# Designing a minibinder for an ArsR/SmtB family transcription factor

The target is an ArsR/SmtB family transcription factor from Sphingomonas aerolata.

Target sequence: MGYLPPMDRERARAALAALGNATRLDMVELIAKAGDAGALPSALADAVGIPRNLLGAHLLVLEKSGIVTAERQGRNRICRIDAPTLSALAEFIEEYSRASDVRQDP

Starting binder: SEEEERRAFEELLEFIRSIYESGGPSNPEGFREALSILREAAKTSSKKMRIFIKLAIIILAILFIFPDFPFRPLSDILS

In silico complex, binder last:
Amino acid sequence: MGYLPPMDRERARAALAALGNATRLDMVELIAKAGDAGALPSALADAVGIPRNLLGAHLLVLEKSGIVTAERQGRNRICRIDAPTLSALAEFIEEYSRASDVRQDP
Amino acid sequence: SEEEERRAFEELLEFIRSIYESGGPSNPEGFREALSILREAAKTSSKKMRIFIKLAIIILAILFIFPDFPFRPLSDILS
């Protein structure tokens, strides 16, 4: 089993809050579609229809949440999904759903 | 292929939209059923497709947790 940081309720809420914005969710969807090739912030800004400097602010929030990474490549940054963080959050959601299926808590 | 995976991802997003439009946040059983479907789909999916399914799970949770969330049609940003 590879190391995955534990995803507790507080960290999951913070990550979900970062994604609970229409622009940021659209950005994440676009970055995921780009796959290993990654996405340029300029292309993201064009696709979501906002100025590049506003896109940069949203990107910073996503980077702080751990969902997205941005690597420098010359004068540009390449945005990619951080698969381990995405998986940890999805697993937290799945575990929460299974706990709710228990007939009832004592 | 890459094009098949893109099409499958778009179908996952459309599935999520249909759940949201059919009652969404006021239908917690629909939420649980959608999660079960996505979980089963992930068991037989490729590594890349599993990432898309996990994103779909997260999007579904966002829509359930934030009932006033303004979901923008993905088709508006595909170009």

All structures and binding outcomes here are computed, not measured.

## Lys54 to Asp

Q: What happens when the binder's Lys54, in helix 3, becomes Asp?

A: The candidate ranks better and becomes the incumbent, the best design so far. Lys54 lies against the target's Ser87 and Ala90, and Asp also meets Leu86. Elsewhere, binder Leu55 leaves target Leu86 and binder Ile59 leaves target Glu29. The shorter side chain may fit this surface more comfortably.

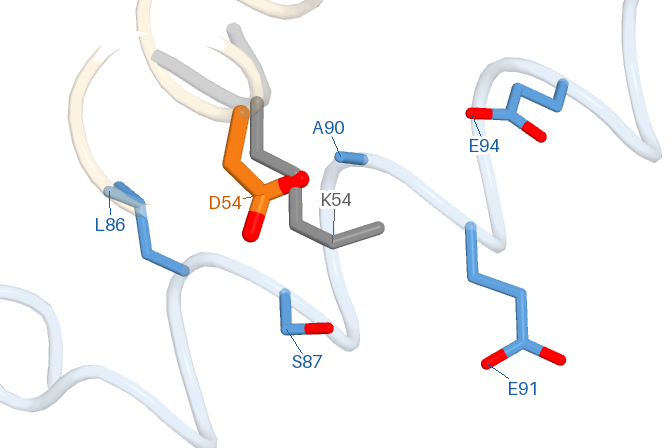
Lys54 to Asp near target Leu86, Ser87 and Ala90, with the old side chain gray, the new one orange and target residues blue. Throughout, dashed lines are the polar contacts of just the one model drawn; the text follows the consensus of the predictions, so the two can differ.

## Ser45 to Ala, Ile51 to Val and Ile77 to Lys

Q: How does the binder fare with Ser45 to Ala, Ile51 to Val and Ile77 to Lys?

A: It is more likely to bind, by the model, and all three changes are kept. Loop position 45 stays off the target. In helix 3, Val51 meets target Ile81 where Ile met Ala83. In helix 4, Lys77 keeps the contact with target Asp26 and adds a salt bridge to it. No single change can be credited.

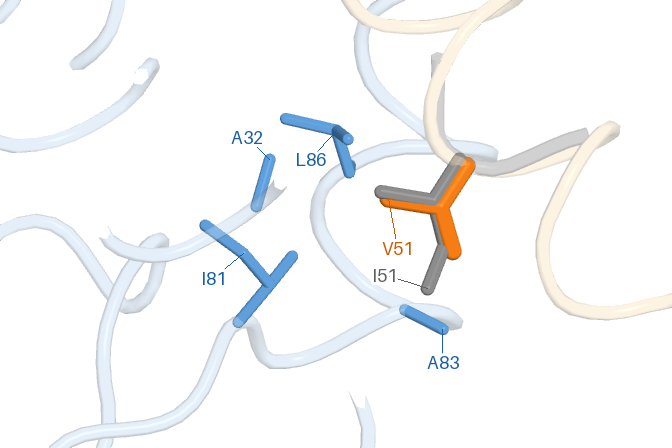
Ile51 to Val, with target Ala32, Ile81, Ala83 and Leu86.

## Arg6 to Asn

Q: Does changing Arg6 to Asn in the binder's first helix matter?

A: The calculation favors it, and it joins the incumbent. Arg6 only grazes target Lys33, whereas Asn settles against it, plausibly because a neutral side chain avoids pairing positive charges. Binder Leu35 also gains contact with target Glu94, and binder Phe71 with target Leu25.

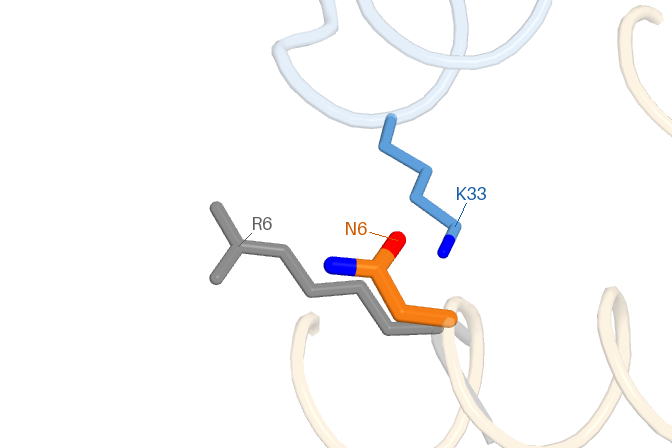
Arg6 to Asn beside target Lys33.

## Phe52 to Gln

Q: What follows from changing Phe52 to Gln in the binder's helix 3?

A: The change is expected to reduce affinity and is dropped. Phe52 covers target Ala32 and Lys33. Gln keeps Ala32 and hydrogen bonds to its backbone, but lets go of Lys33. A broad ring over these side chains seems worth more than the new bond.

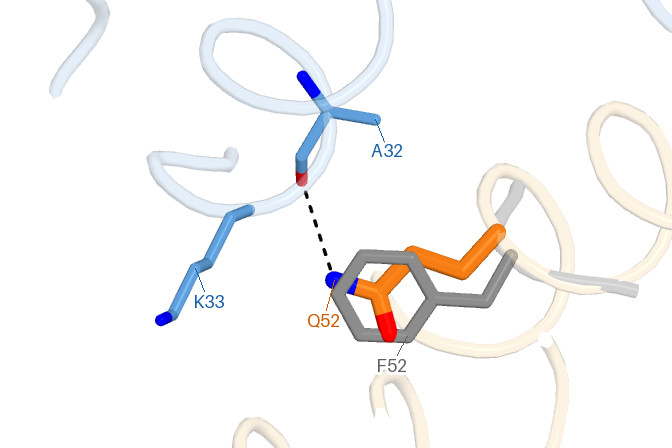
Phe52 to Gln, with target Ala32 and Lys33.

## Ser26 to Gly, Leu35 to Ala and Ile59 to Met

Q: Where do Ser26 to Gly, Leu35 to Ala and Ile59 to Met leave the binder?

A: It ranks worse, so the incumbent stays. Loop position 26 remains away from the target, Ala35 in helix 2 still meets target Glu94, and Met59 in helix 3 still meets target Leu25. The binder sits differently, however, bringing its Phe31 to target Ile93 and its Ile57 to target Glu94. These contacts do not single out a cause.

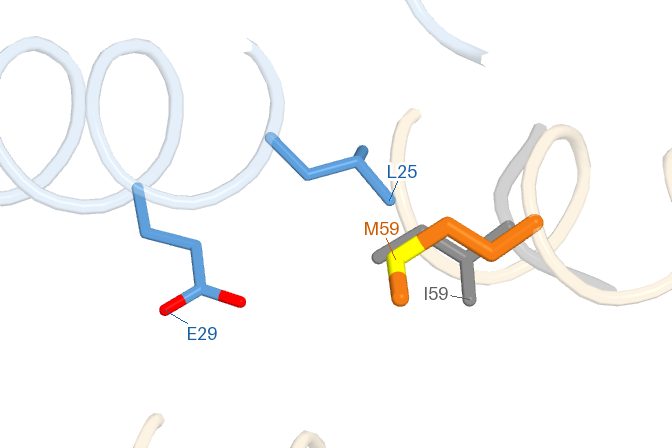
Ile59 to Met near target Leu25 and Glu29.

## Ser26 to Val, Phe64 to Ile and Lys77 to Glu

Q: What does the model make of Ser26 to Val, Phe64 to Ile and Lys77 to Glu in the binder?

A: This candidate is disfavored and set aside. None of these positions, including 64 in helix 3, holds a lasting contact with the target on either side of this comparison. Glu77 could be repelled by target Asp26, or the other changes could disturb the binder's fold, but the contacts leave the result unexplained.

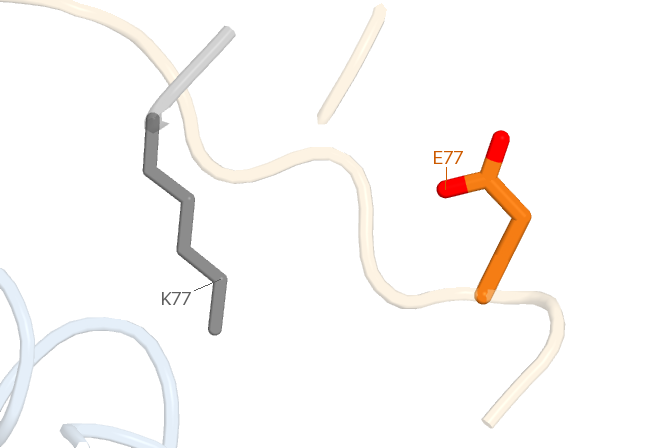
Lys77 to Glu, with the old binder laid onto the new pose and no target residue near enough to draw.

## Phe71 to Ile and Leu74 to Met

Q: How do the binder changes Phe71 to Ile and Leu74 to Met play out?

A: The candidate ranks about level with the incumbent, which remains. Loop residue Phe71 rests on target Leu25, a contact Ile loses. In helix 4, Met74 trades target Leu30 for Glu29 and Lys33, while binder Arg72 gains a salt bridge to target Asp26. Gains and losses may cancel.

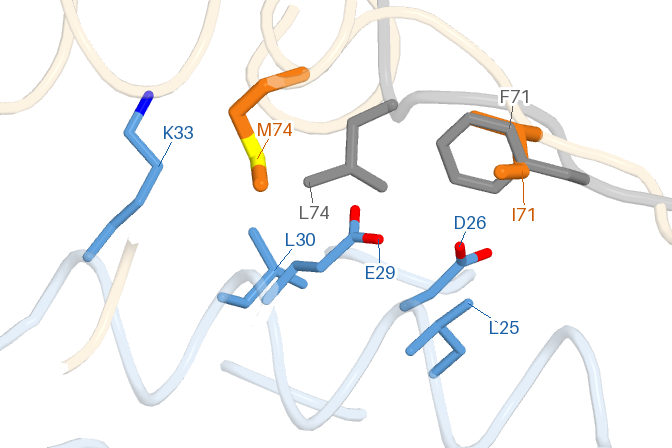
Leu74 to Met and Phe71 to Ile, with target Leu25, Glu29, Leu30 and Lys33.

## Ile57 to Lys

Q: What is the effect of Ile57 to Lys in the binder's helix 3?

A: Predicted affinity is essentially unchanged, and Ile stays. Both residues contact target Ala90, and Lys adds a salt bridge to target Glu94. Other contacts come and go, with binder Phe69 gaining target Ala22 and binder Phe71 losing target Leu25. The new charge pair brings no net benefit, perhaps because water competes for exposed charges.

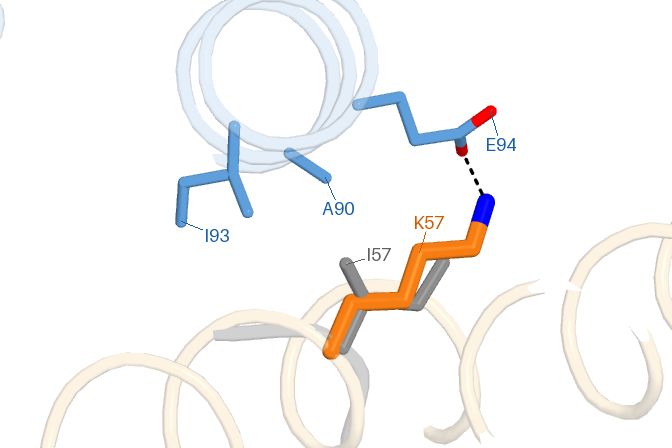
Ile57 to Lys, with target Ala90, Ile93 and Glu94.

## Ala42 to Arg and Lys48 to Arg

Q: How does the binder respond to Ala42 to Arg together with Lys48 to Arg?

A: The pair is expected to enhance affinity and is carried forward. In helix 2, Ala42 has no regular partner, but Arg reaches target Ser87 with a hydrogen bond. In helix 3, Arg48 preserves the hydrogen bond Lys made to the backbone of target Lys33, while losing the packing against Lys33 and Gly35. The bond to Ser87 is a plausible contributor, though neither change is tested alone.

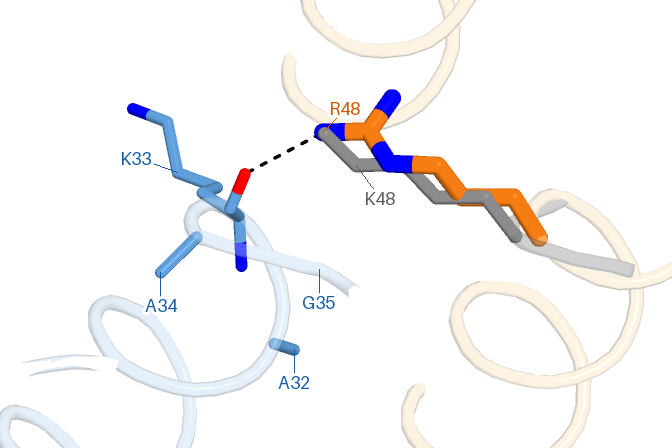
Lys48 to Arg beside target Ala32, Lys33, Ala34 and Gly35.

## Ala61 to Ser

Q: What comes of changing Ala61 to Ser in the binder's helix 3?

A: By the model, the candidate is less likely to bind, and Ala is retained. Both residues touch target Ile93, but binder Ile57 now loses Ile93 and binder Ile62 loses target Leu19. New contacts, from binder Ile58 to target Ala90 and binder Ile65 to target Ser97, evidently do not compensate. A hydroxyl probably suits this greasy spot poorly, and Ser also favors helices less than Ala does.

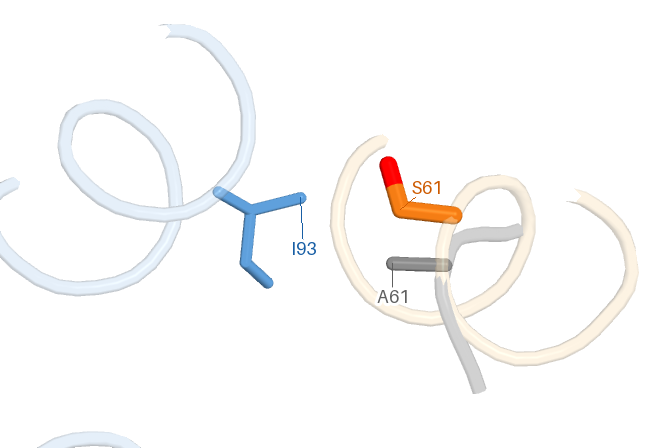
Ala61 to Ser against target Ile93.

## Arg39 to Lys and Lys77 to His

Q: Do Arg39 to Lys and Lys77 to His alter the binder's standing?

A: The calculation has no clear preference, so neither is adopted. In helix 2, Arg39 touches target Glu94 but lies near the like-charged Arg98. Lys escapes that pairing and forms a salt bridge with Glu94. Meanwhile, His77 replaces salt bridges to target Asp26 and Glu29 with a hydrogen bond and packing at Asp26. The effects may offset each other, or both may be small.

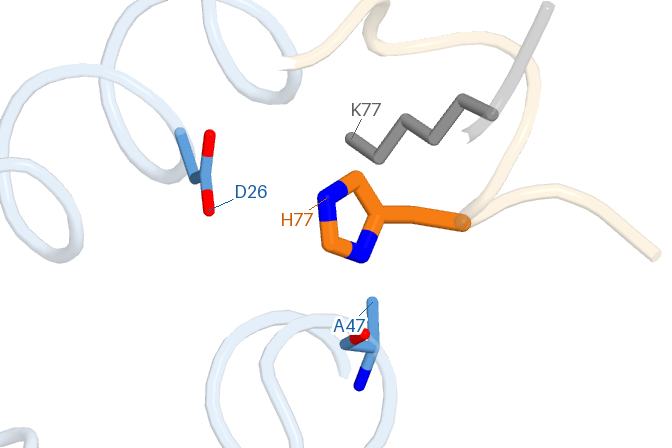
Lys77 to His near target Asp26 and Ala47, with the old binder laid onto the new pose.

## Ala61 to Ser and Phe69 to Tyr

Q: What happens when the binder's Ala61 to Ser is paired with Phe69 to Tyr?

A: The combination ranks worse and is discarded. Ser61 still meets target Ile93, and binder Ile57 again loses it. In the loop, Tyr69 contacts target Leu16 where Phe contacted Gly20. Ser61 is disfavored by itself, so Tyr cannot be blamed, although it brings no rescue.

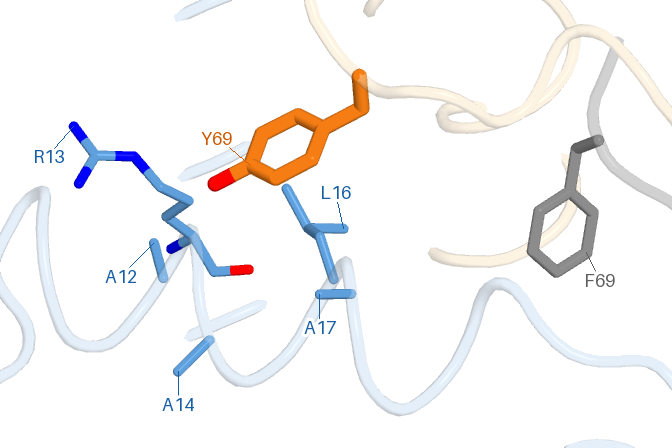
Phe69 to Tyr near target Arg13, Leu16 and Ala17, with the old binder laid onto the new pose.

## Glu29 to Arg

Q: What does Glu29 to Arg, a charge reversal in the binder's helix 2, do?

A: Modelled binding is about the same, and the incumbent stands. Neither side chain engages the target, which probably explains the indifference. Elsewhere, binder Leu74 picks up target Leu30.

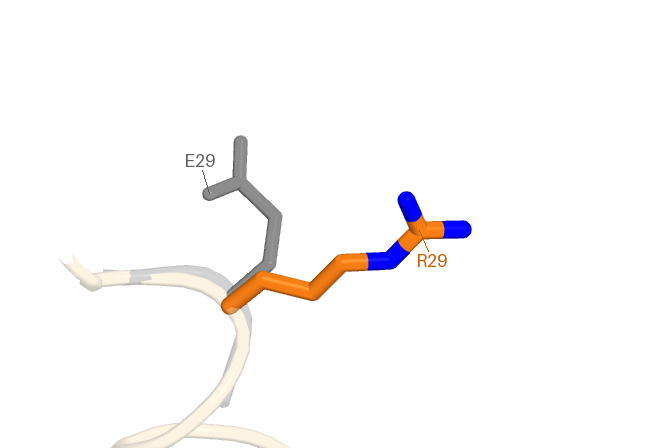
Glu29 to Arg on the binder, with no target residue near enough to draw.

## Lys77 to Ile

Q: How does Lys77 to Ile, restoring the binder's starting residue, compare?

A: It ranks better and becomes the incumbent. Lys forms salt bridges with target Asp26 and Glu29, while Ile nestles against both and also reaches Leu30. Nonpolar coverage appears to outweigh charge pairing here. The earlier gain that included Lys77 may therefore have come from its companion changes.

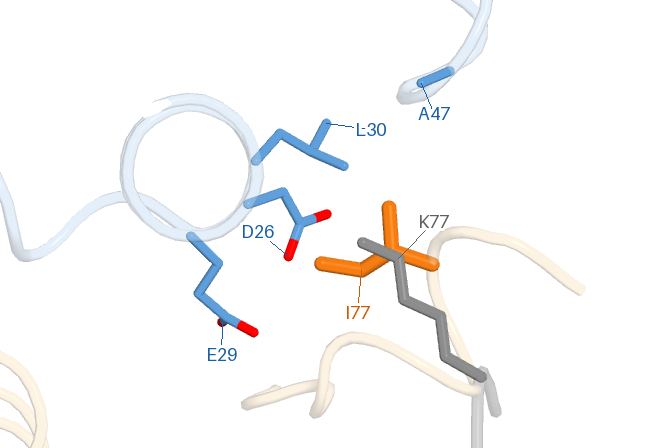
Lys77 to Ile near target Asp26, Glu29, Leu30 and Ala47, with the old binder laid onto the new pose.

## Ile57 to Lys on the current incumbent

Q: How does Ile57 to Lys fare in the binder as it now stands?

A: This time the calculation disfavors it, and Ile stays. Lys again keeps target Ala90 and bridges to Glu94. But Ile57 now also contacts target Ile93, which Lys gives up, and binder Phe9 loses target Lys33. Having more packing to lose may explain why a previously neutral change now carries a cost.

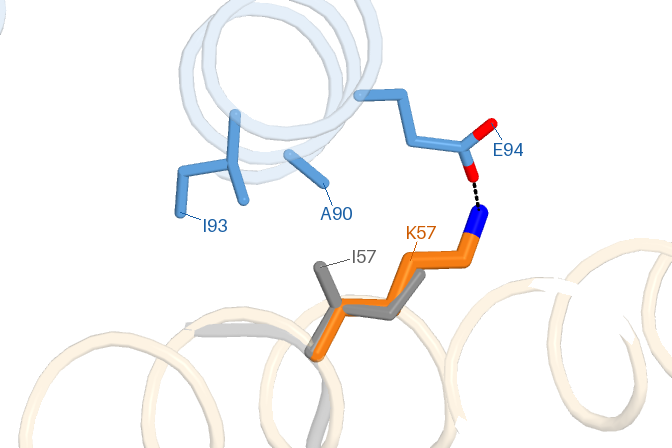
Ile57 to Lys in the current binder, with target Ala90, Ile93 and Glu94.

## Ile59 to Val and Ile65 to Ala

Q: What results from Ile59 to Val and Ile65 to Ala, both in the binder's helix 3?

A: Affinity is expected to fall, so both are dropped. Val59 keeps the contact with target Leu25, while Ala65 loses the faint touch Ile had on target Leu16. Smaller side chains may loosen the interface or the binder's core, but the contacts explain little.

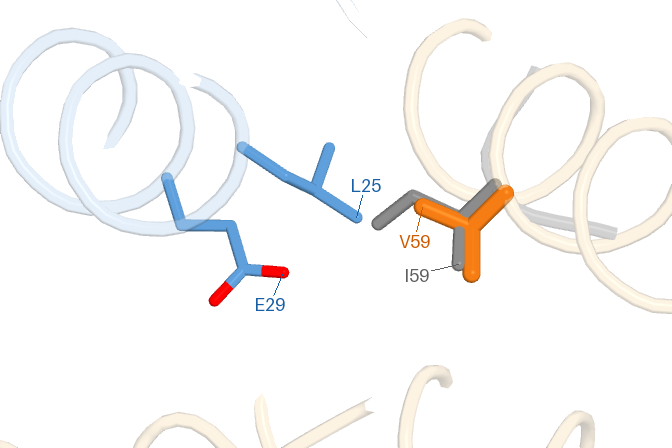
Ile59 to Val near target Leu25 and Glu29.

## Phe9 to His

Q: What does the model predict for Phe9 to His in the binder's first helix?

A: The candidate is far less likely to bind, by the model, and is not kept. Phe9 spreads across target Glu29, Ala32 and Lys33, whereas His merely brushes Glu29. The smaller, more polar ring apparently cannot cover the same surface.

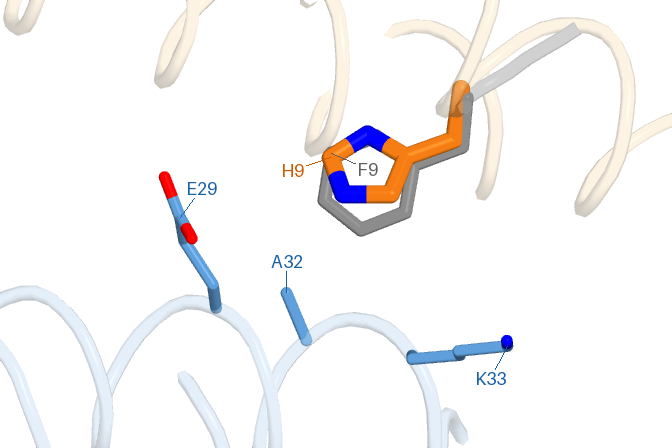
Phe9 to His, with target Glu29, Ala32 and Lys33.

## The final design

The best design overall is the incumbent produced by Lys77 to Ile. It ranks far better than the start, and its interface is predicted with confidence. It carries Arg6 to Asn, Ala42 to Arg, Ser45 to Ala, Lys48 to Arg, Ile51 to Val and Lys54 to Asp.

Final binder: SEEEENRAFEELLEFIRSIYESGGPSNPEGFREALSILREARKTASKRMRVFIDLAIIILAILFIFPDFPFRPLSDILS

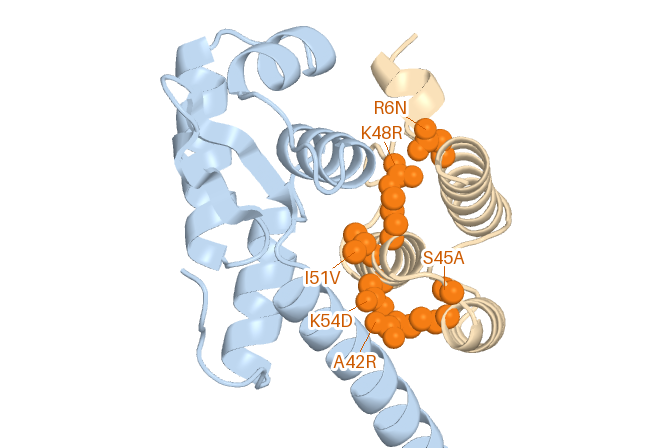
The final complex, with the target pale blue, the binder pale orange and side chains that differ from the start as orange spheres.

## What this target wants from a binder

The predictions favor a largely nonpolar helix 3. The binder's Ile57, Ile58 and Ala61 gather around target Ile93, with Ile58 also covering Leu86, Leu89 and Ala90. Binder Leu55, Ile59 and Ile62 meet target Val28, Leu25 and Leu19, respectively. They also favor phenylalanine at binder positions 9 and 52, over target Ala32 and Lys33, and Ile over Lys at 77, beside target Leu30. Binder Phe69 covers the target's Gly20 loop, though its role is not isolated.

Around this core, the calculation prefers Asp to Lys at binder position 54 and Asn to Arg at 6. It also favors Arg42 and Arg48 as a pair, hydrogen bonding to target Ser87 and the Lys33 backbone. Salt bridges from binder Arg32, Arg39 and Arg72 to target Asp101, Glu94 and Asp26 are present, but their individual worth is unknown.

The predictions argue against His9 most strongly, and also against Gln52, Ser61 and Lys57 in the binder. At the positions tested singly, giving up nonpolar packing for a hydrogen bond or salt bridge is disfavored.